# Reshaping a nanobody's interface with a DUF4325 protein

The target is a DUF4325 domain-containing protein from Lactobacillaceae: MTSVILVKDIINDSFSPIGGHQLGKEVVTLLKNKKESIVLNFDSIAPFTTLFFNAMFKDISANYNLHELNRIIKVESLGEVDKDTYYRSLNNATEKQEKDKDANK

The starting binder is a nanobody (VHH): QVQLQESGGGLVQPGGSLRLSCAASGRTSGILSMSWFRQAPGKEREFVAVADVVGDTTFYADSVQGRFTVSRDDAKNTVYLQMNSLKPEDTAVYYCAITRRYSRGTLDIYWGQGTQVTVSS

Folding the sequences together gives this model.
């Protein structure tokens, strides 16, 4: 079942860790409820920052494998610059999570 | 629908202090956050500080942590940036921004015109 988050209804800003944590917590709530498909709809919001997305992915990565979540989370309505920022932050958070896993072995 | 006016910029010596103000007018109901950004010549605009209106929480860029303080006067829809221990690398045009949600859930971001801060010997 697909859950759609209208990001504009969740966050108070698009450019600081405060907004990023607000979205990250909502995504974590859906993952705890075992949703298999999540759409993040970014309609009517710009710009975003690495600060925002880093905070969002930090919340998610605390309990979930980001590499596997790429199949579950789909992104809609981001402009190209903000989409680039999103995927850079995702890639960096995924690499960090993998390094942290290796260090704990 | 929202107009922002920054003030308080100027020329100051290293180690000095300035206080910036940004007043919001127009349709100011539903303000969620008030923040400061800056842009030095030839560089991209960068985040400085934010005050979350609802949760009364603040966040600062690492480069200004401990030197700058953001505060607000909600009755006047005004955000302030107290800048202490100023350094030449703080030289920039400072912009305020607010986020606002009107009753139908649209999150809007409004920017001011900027105020120049110059830190020089």
């Amino acid at each position: 079942m697909t859950s759609v988050i209208l990001v504009k209804d969740i966050i108070n800003d698009s450019f600081s860790p405060i907004g990023g944590h607000q979205l990250g917590k909502e995504v974590v709530t859906l993952l705890k409820n075992k949703k298999e498909s999540i759409v993040l709809n970014f309609d009517s919001i710009a710009p975003f920052t690495t600060l925002f997305f880093n905070a969002m992915f930090k919340d998610i990565s605390a309990n979930y494998n980001l590499h596997e979540l790429n199949r579950i989370i789909k992104v809609e309505s981001l402009g190209e610059v903000d989409k680039d920022t999103y995927y850079r932050s995702l890639n960096n958070a995924t690499e960090k999570q993998e390094k942290d896993k290796d260090a704990n072995k | 629908q929202v107009q922002l006016q920054e003030s308080g910029g100027g020329l100051v010596q290293p180690g000095g202090s300035l206080r910036l103000s940004c007043a919001a007018s127009g349709r100011t109901s539903g303000i969620l956050s008030m923040s400061w950004f800056r842009q030095a010549p030839g560089k991209e605009r960068e985040f400085v500080a934010v005050a979350d209106v609802v949760g009364d929480t603040t966040f600062y860029a690492d480069s200004v942590q401990g030197r700058f303080t953001v505060s607000r006067d909600d009755a006047k829809n005004t955000v302030y940036l107290q800048m202490n221990s100023l350094k030449p690398e703080d030289t920039a045009v400072y912009y305020c921004a607010i986020t606002r949600r009107y009753s139908r859930g649209t999150l809007d971001i409004y920017w001011g015109q900027g105020t120049q801060v110059t830190v020089s010997s």

The site runs from a helix bearing the target's Lys8 and Asp9, through a loop spanning Ile11 to Ser16, to Pro17 and Ile18 in the next helix. The binder surrounds target Phe15 with Ser35, Phe37, Phe47, Thr99 and Ile109. On either side, its CDR3 loop meets target Lys8, Ile11 and Asn12, and its CDR2 loop meets target Pro17 and Ile18. Numbering is sequential along each chain and follows no antibody scheme.

All structures and outcomes here come from computation rather than measurement. Each variant is built on, and compared with, the working design, meaning the best one so far.

## The CDR loops around the site

The first variant is F59M, which replaces a CDR2 phenylalanine resting on target Pro17 and Ile18. The prediction is that F59M leaves the binder holding the target far less tightly. No reliable bound arrangement emerges, so the methionine's contacts are unknown. A flat, rigid ring may cover this nonpolar patch better than a flexible chain can. Phe59 stays.

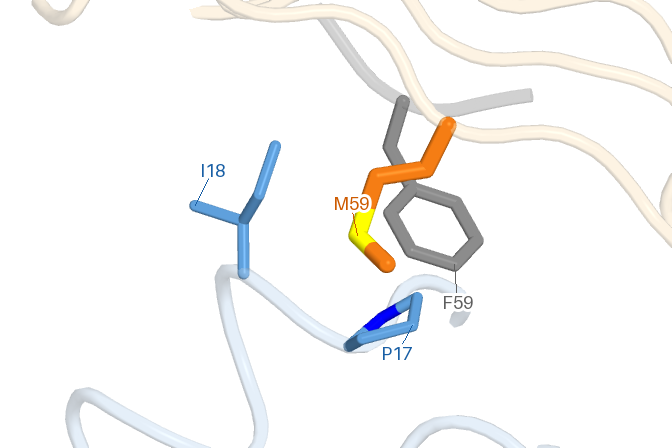
F59M beside target Pro17 and Ile18, with the old side chain in gray, the new one in orange and target residues in blue. Only one of the repeated predictions is pictured each time, with dashes for its possible hydrogen bonds; the description keeps to bonds found in a majority of the models.

Next come T99A and G105N, both in CDR3. Thr99 hydrogen-bonds to the backbone of target Asn12 and lies against Asp13 and Phe15, while Gly105 only grazes target Lys8 and Asp9. The predicted change in binding is a decrease, and the complex is too uncertain to inspect. Alanine lacks threonine's hydroxyl, and asparagine allows the loop less freedom than glycine, so either could be responsible. Neither is kept.

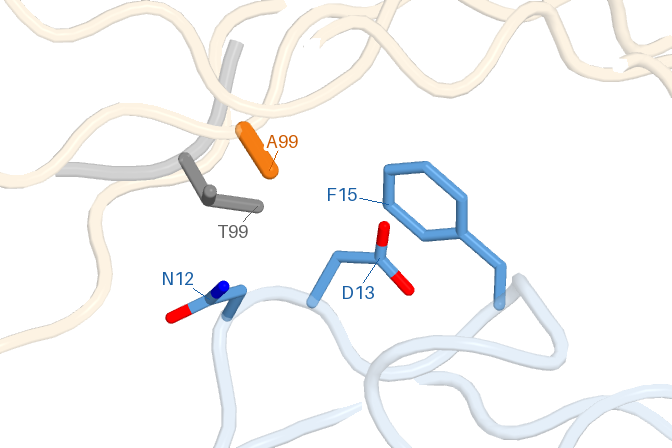
T99A with target Asn12, Asp13 and Phe15.

In CDR1, L32H replaces a leucine that touches target Asn12. With L32H, the binder is expected to bind more tightly. His32 still meets Asn12, and contacts appear elsewhere: binder Ser33 with target Asp13, Ala97 with target Phe15, and Thr106 with target Lys8. A polar ring may suit the asparagine's amide, or the benefit may come from the neighbors settling differently. L32H enters the working design.

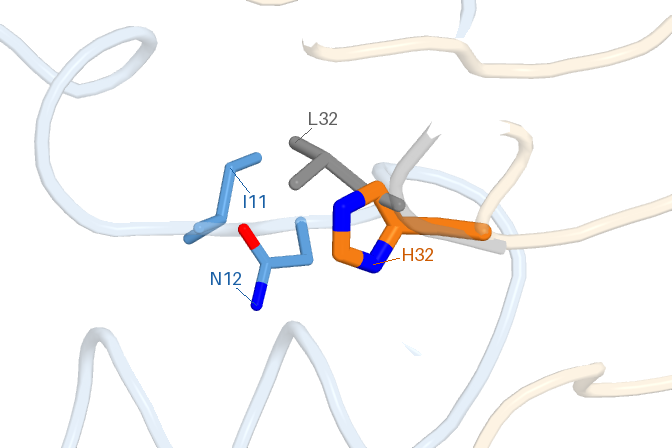
L32H with target Ile11 and Asn12.

F59W and A97W introduce tryptophans where Phe59 covers target Ser16, Pro17 and Ile18, and where CDR3's Ala97 touches target Phe15. With both present, the binder's modelled hold loosens greatly. The binder cannot be placed with any certainty. Crowding by the large rings is plausible, though it cannot be assigned to either position, and both substitutions are dropped.

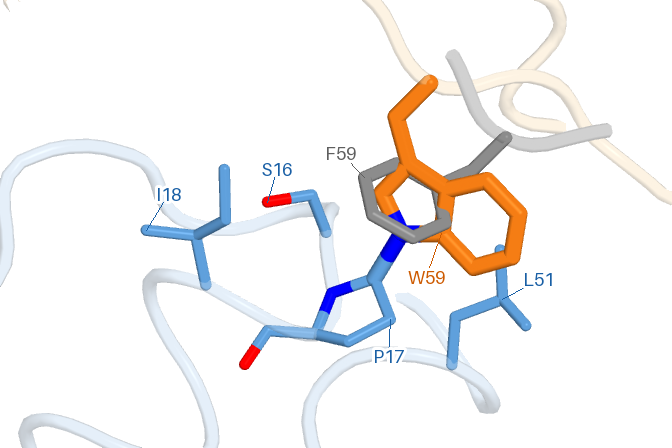
F59W with target Ser16, Pro17, Ile18 and Leu51.

## CDR2 and the target's Ile18

D52P replaces a binder aspartate that lies against target Ile18 and near the negative charge of target Asp13. For the D52P variant, the computed strength of binding grows. Pro52 keeps the Ile18 contact. The likely explanation is that proline removes a repulsion between like charges while offering isoleucine a nonpolar partner. The working design now carries L32H and D52P.

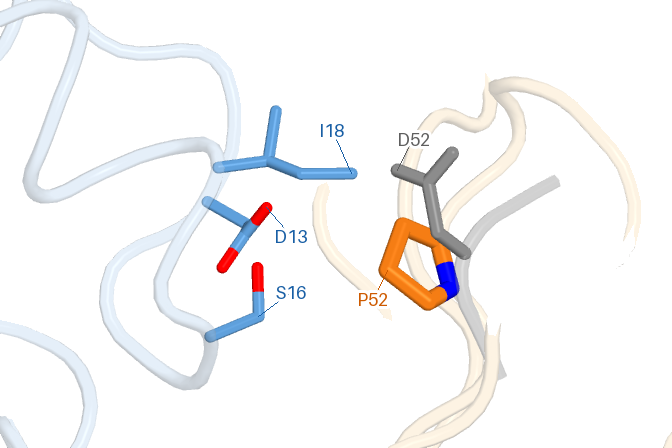
D52P with target Asp13, Ser16 and Ile18.

Farther along the loop, V54Y replaces a valine that just brushes target Ile18. Following V54Y, the binder is predicted to bind about as tightly as the working design. Tyr54 finds no lasting partner on the target, which suggests that extra bulk at this rim position goes unused. Val54 is retained.

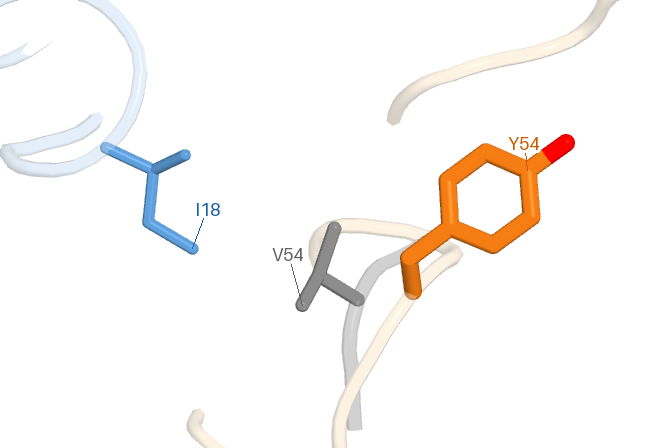
V54Y with target Ile18.

## Around the target's Asn12 and Asp13

H32L and L107F return position 32 to leucine and put an aromatic ring into CDR3. Beforehand, His32 touches target Asn12, and Leu107 touches target Ile11 and Asn12. In the prediction, the pair leaves the binder gripping more tightly.

Leu32 still meets Asn12, while Phe107 lies against target Lys8, Asn12 and Ile45. Binder Arg104 gains a salt bridge to target Asp9, and Phe47 gains contact with target Phe15. Meanwhile, binder Ala97 leaves Phe15 and Arg101 loses a hydrogen bond to Asn12. The broader ring may seat CDR3 better, but these substitutions are not tested separately in this background. Both are kept, so the working design differs from the start by D52P and L107F.

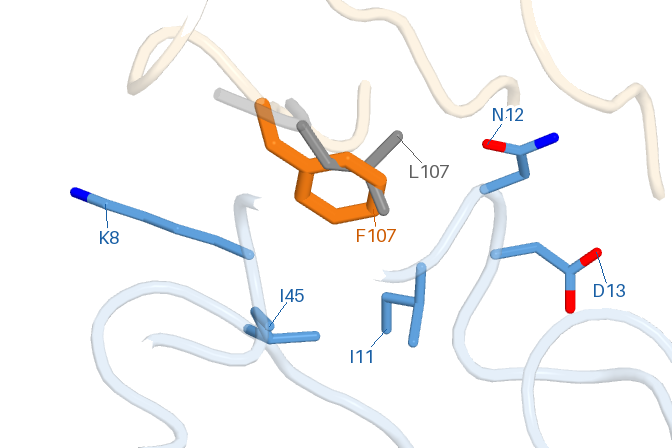
L107F with target Lys8, Ile11, Asn12, Asp13 and Ile45.

S33K puts a positive charge in CDR1, where serine sits against target Asp13. The computed effect on binding is a large decrease. The binder adopts a different placement, in which Lys33 has no consistent contact with the target. Although lysine could in principle pair with aspartate, the space here may accept only a small side chain. Ser33 stays.

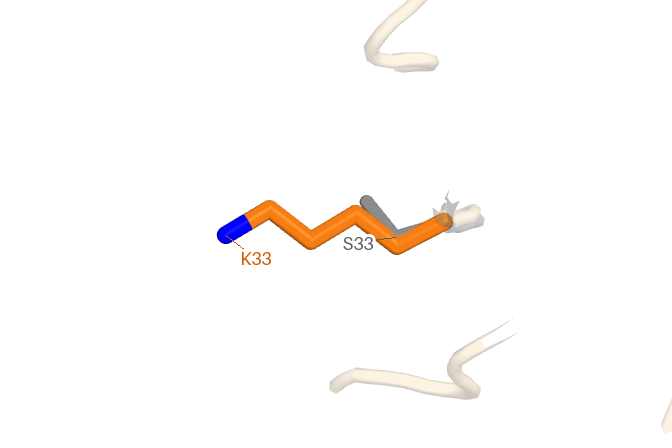
S33K, with the old binder laid onto the new pose and no target residue close enough to be drawn.

L32V shortens the binder side chain that leans on target Asn12. With L32V, binding is expected to be much weaker. Val32 still touches Asn12, and Phe107 picks up target Asp13. However, binder Thr99 loses its hydrogen bond to the Asn12 backbone, and both Thr99 and Phe47 lose target Phe15. Unlike leucine and histidine, valine branches right beside the backbone, which may disturb how the surrounding loops sit. Leu32 remains.

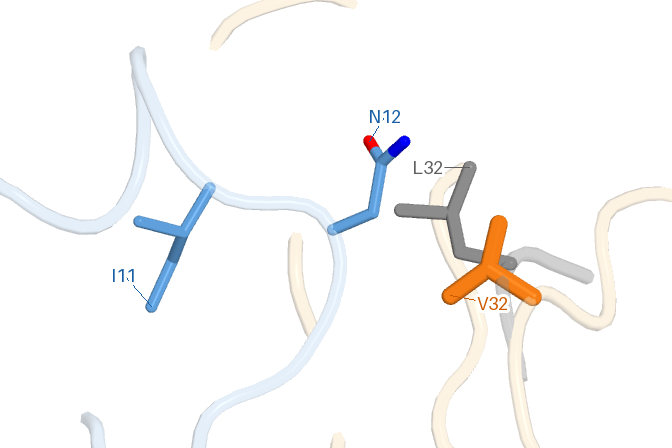
L32V with target Ile11 and Asn12.

## The target's Phe15 and its flanks

F59Y and R101V alter opposite sides of the site. Phe59 covers target Ser16, Pro17 and Ile18, and CDR3's Arg101 hydrogen-bonds to the backbone of target Lys8 and Ile11. When both substitutions are present, the predicted hold loosens sharply.

Tyr59 trades target Ile18 for Leu51, and Val101 makes no stable contact. Binder Arg104 loses its salt bridge and Phe47 loses target Phe15, although Ala97 reaches Phe15 and Glu44 reaches target Val81. Valine's side chain cannot replace arginine's hydrogen bonds, a plausible cause that this pair alone cannot establish. The working design is unchanged.

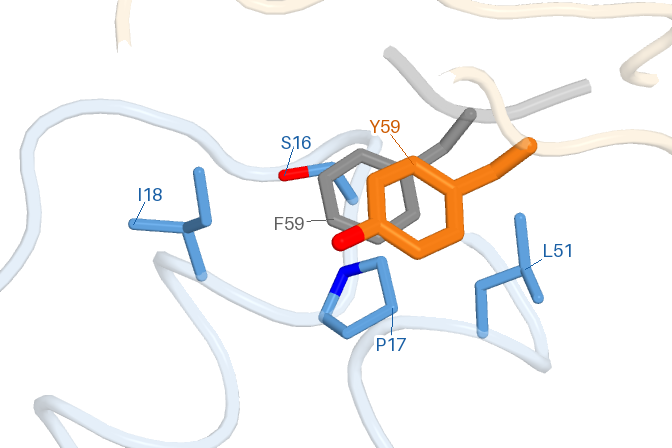
F59Y with target Ser16, Pro17, Ile18 and Leu51.

S35I and V54P replace a CDR1 serine next to target Phe15 and a CDR2 valine that now skims target Asn12. For this variant, the modelled strength of binding shrinks. Ile35 still touches Phe15, while Pro54 has no persistent partner. Some contacts form, including a hydrogen bond from binder Ser33 to target Asp13, but binder Phe37, Val50 and Phe59 lose target Pro47, Phe15 and Ser16, respectively. Isoleucine may crowd the pocket, or proline may bend CDR2. Neither is carried forward.

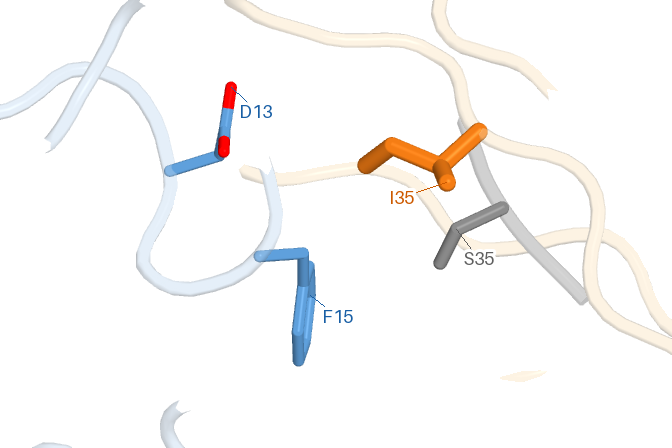
S35I with target Asp13 and Phe15.

T99L replaces the threonine that bonds to the target's Asn12 backbone and touches Asp13 and Phe15. Following T99L, the binder is predicted to bind far less tightly than the working design. Leu99 keeps only Asp13. Binder Arg101 gains a hydrogen bond to Asn12, but Ser33, Phe37 and Phe47 lose target Asp13, Pro47 and Phe15, respectively. A larger side chain with no hydroxyl seems to give up a polar anchor and displace its neighbors. Thr99 stays.

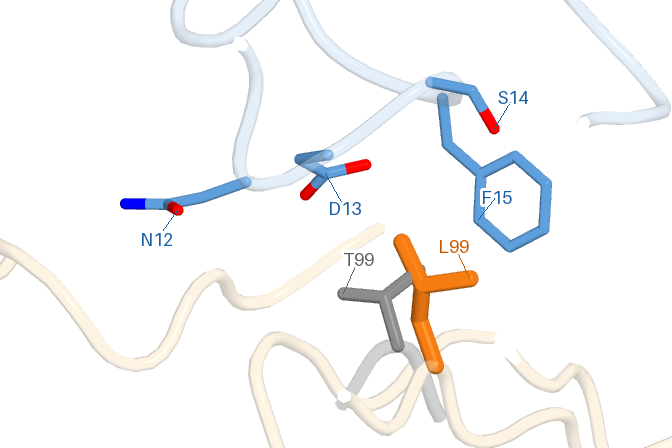
T99L with target Asn12, Asp13, Ser14 and Phe15.

S33T adds a methyl group to the binder serine beside target Asp13. As modelled, S33T leaves the binder much more weakly bound. Thr33 touches target Asn12 instead, and Phe107 picks up Asp13, while binder Phe37, Phe47 and Phe59 lose target Pro47, Thr49 and Ser16, respectively. Taken with S33K, this suggests that position 33 has very little spare room. The serine is retained.

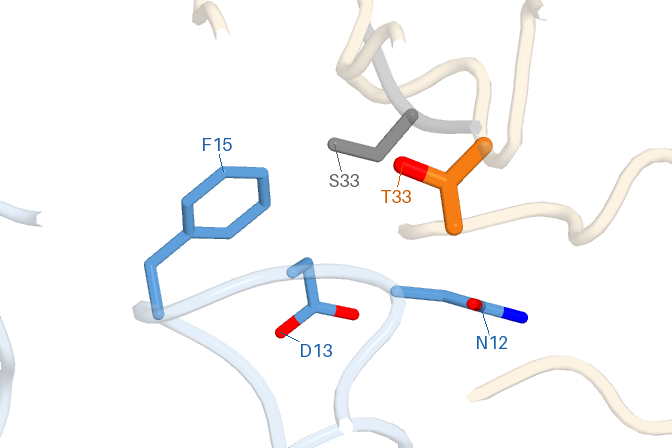
S33T with target Asn12, Asp13 and Phe15.

T99I keeps threonine's branched shape against target Asp13 and Phe15 and exchanges its hydroxyl, near the Asn12 backbone, for an ethyl group. The predicted change in binding is a decrease. Ile99 touches both Asp13 and Phe15, but the hydrogen bond is gone. Despite new contacts from binder Arg101 and Phe107, Phe47 leaves Phe15 and Arg104 loses target Asp9. The penalty is milder than with leucine, so threonine's shape and its hydroxyl probably both contribute. T99I is set aside.

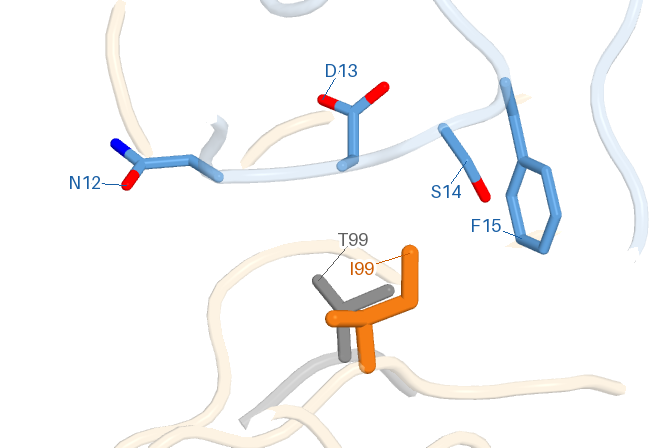
T99I with target Asn12, Asp13, Ser14 and Phe15.

## CDR3 and the edges of the site

F107L and I109T shrink two CDR3 side chains. Phe107 lies against target Lys8, Asn12 and Ile45, and Ile109 against target Phe15. With this pair, the binder is expected to bind less tightly. Leu107 touches target Lys8, Ile11 and Asn12 and forms a hydrogen bond between its backbone and that of Lys8, but no longer reaches Ile45. Thr109 hardly meets Phe15, and binder Arg104 and Gly105 lose their bonds to target Asp9. Reduced nonpolar contact at either position could explain the result. Both substitutions are dropped.

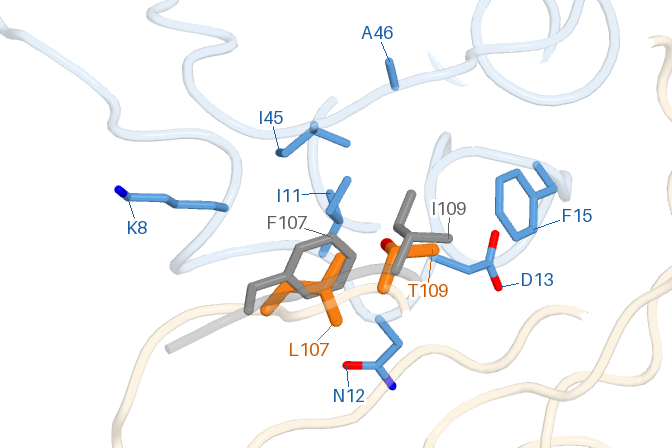
F107L and I109T with target Lys8, Ile11, Asn12, Asp13, Phe15, Ile45 and Ala46.

T99N and I109V change two binder neighbors of target Phe15, of which Thr99 also touches Asp13 and bonds to the Asn12 backbone. With both in place, the computed hold loosens. Asn99 keeps Asp13 and Phe15 but hydrogen-bonds to target Ser14 instead, and Val109 touches target Phe15 and Pro47. Among other shifts, binder Ser33, Phe47 and Arg104 lose contacts with target Asp13, Phe15 and Asp9, respectively. New hydrogen bonds apparently need not make up for an old one, though the smaller valine may also contribute. Neither substitution is kept.

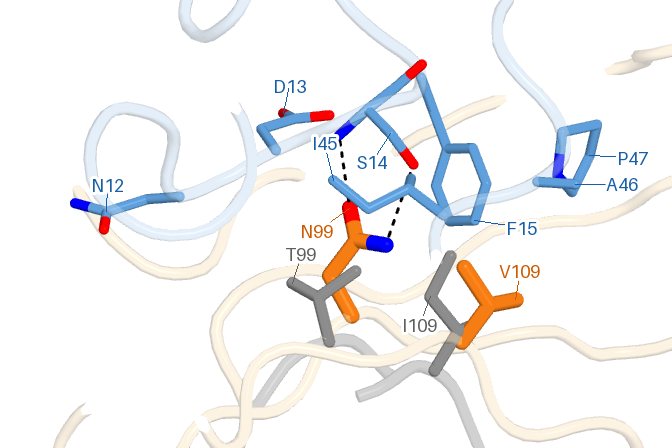
T99N and I109V with target Asn12, Asp13, Ser14, Phe15, Ile45, Ala46 and Pro47.

F107S puts a small polar residue in place of the ring touching target Lys8, Asn12 and Ile45. For the F107S variant, predicted binding strength falls steeply. Ser107 hydrogen-bonds to the backbone of target Ile11, but the ring's contacts vanish. Binder Thr99 and Arg101 also lose their bonds to the target backbone at Asn12 and Lys8, respectively. A large nonpolar residue here probably braces the rest of CDR3. Phe107 stays.

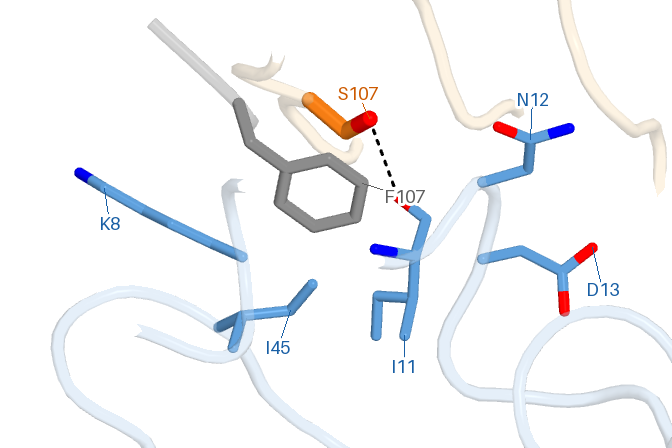
F107S with target Lys8, Ile11, Asn12, Asp13 and Ile45.

F59Y now comes with R104K. Phe59 covers target Ser16, Pro17 and Ile18, while CDR3's Arg104 forms a salt bridge with target Asp9. Following these substitutions, the binder is predicted to bind about as tightly as the working design. Tyr59 keeps the same partners, and Lys104 only brushes Asp9. Unless the two effects cancel, tyrosine is tolerated and the salt bridge is dispensable. That points to R101V as the likelier cause of the earlier loss with F59Y. The working design is unchanged.

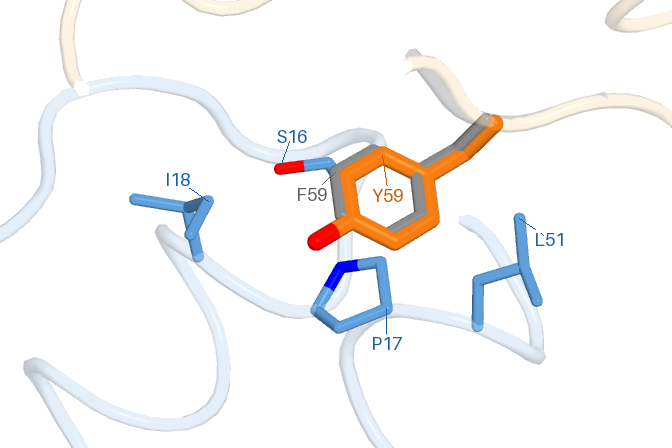
F59Y, from the variant that includes R104K, with target Ser16, Pro17, Ile18 and Leu51.

## The interface as a whole

The best design carries D52P and L107F and is predicted to bind far more tightly than the starting nanobody, with a confidently modelled interface.

Its sequence is: QVQLQESGGGLVQPGGSLRLSCAASGRTSGILSMSWFRQAPGKEREFVAVAPVVGDTTFYADSVQGRFTVSRDDAKNTVYLQMNSLKPEDTAVYYCAITRRYSRGTFDIYWGQGTQVTVSS

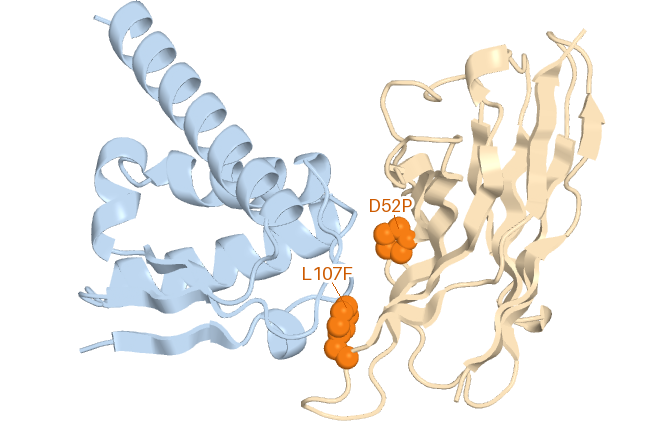
The whole final complex, with the target in pale blue, the binder in pale orange and the changed side chains, Pro52 and Phe107, as orange spheres.

The predictions favor a binder that encloses target Phe15 in a mostly nonpolar pocket, lined by framework Phe37 and Phe47 together with Ser35, Val50, Thr99 and Ile109. Toward target Pro17 and Ile18, they favor a six-membered aromatic ring at binder position 59, and proline over aspartate at 52, near the acidic target Asp13. On the other flank, they favor a large nonpolar side chain at 107, where phenylalanine reaches target Ile45.

The preferred polar contacts are to the target's backbone. Threonine at binder position 99 does better than every variant that replaces it, and Arg101 probably matters too. In CDR1, the predictions favor a small serine at 33 and leucine or histidine at 32. Positions 54 and 104 appear more forgiving.

The single substitutions argue against methionine at 59, valine at 32, lysine or threonine at 33, leucine or isoleucine at 99, and serine at 107. The paired ones warn, less certainly, against adding bulk at 35 or 97 or trimming 109, all of which border the target's Phe15.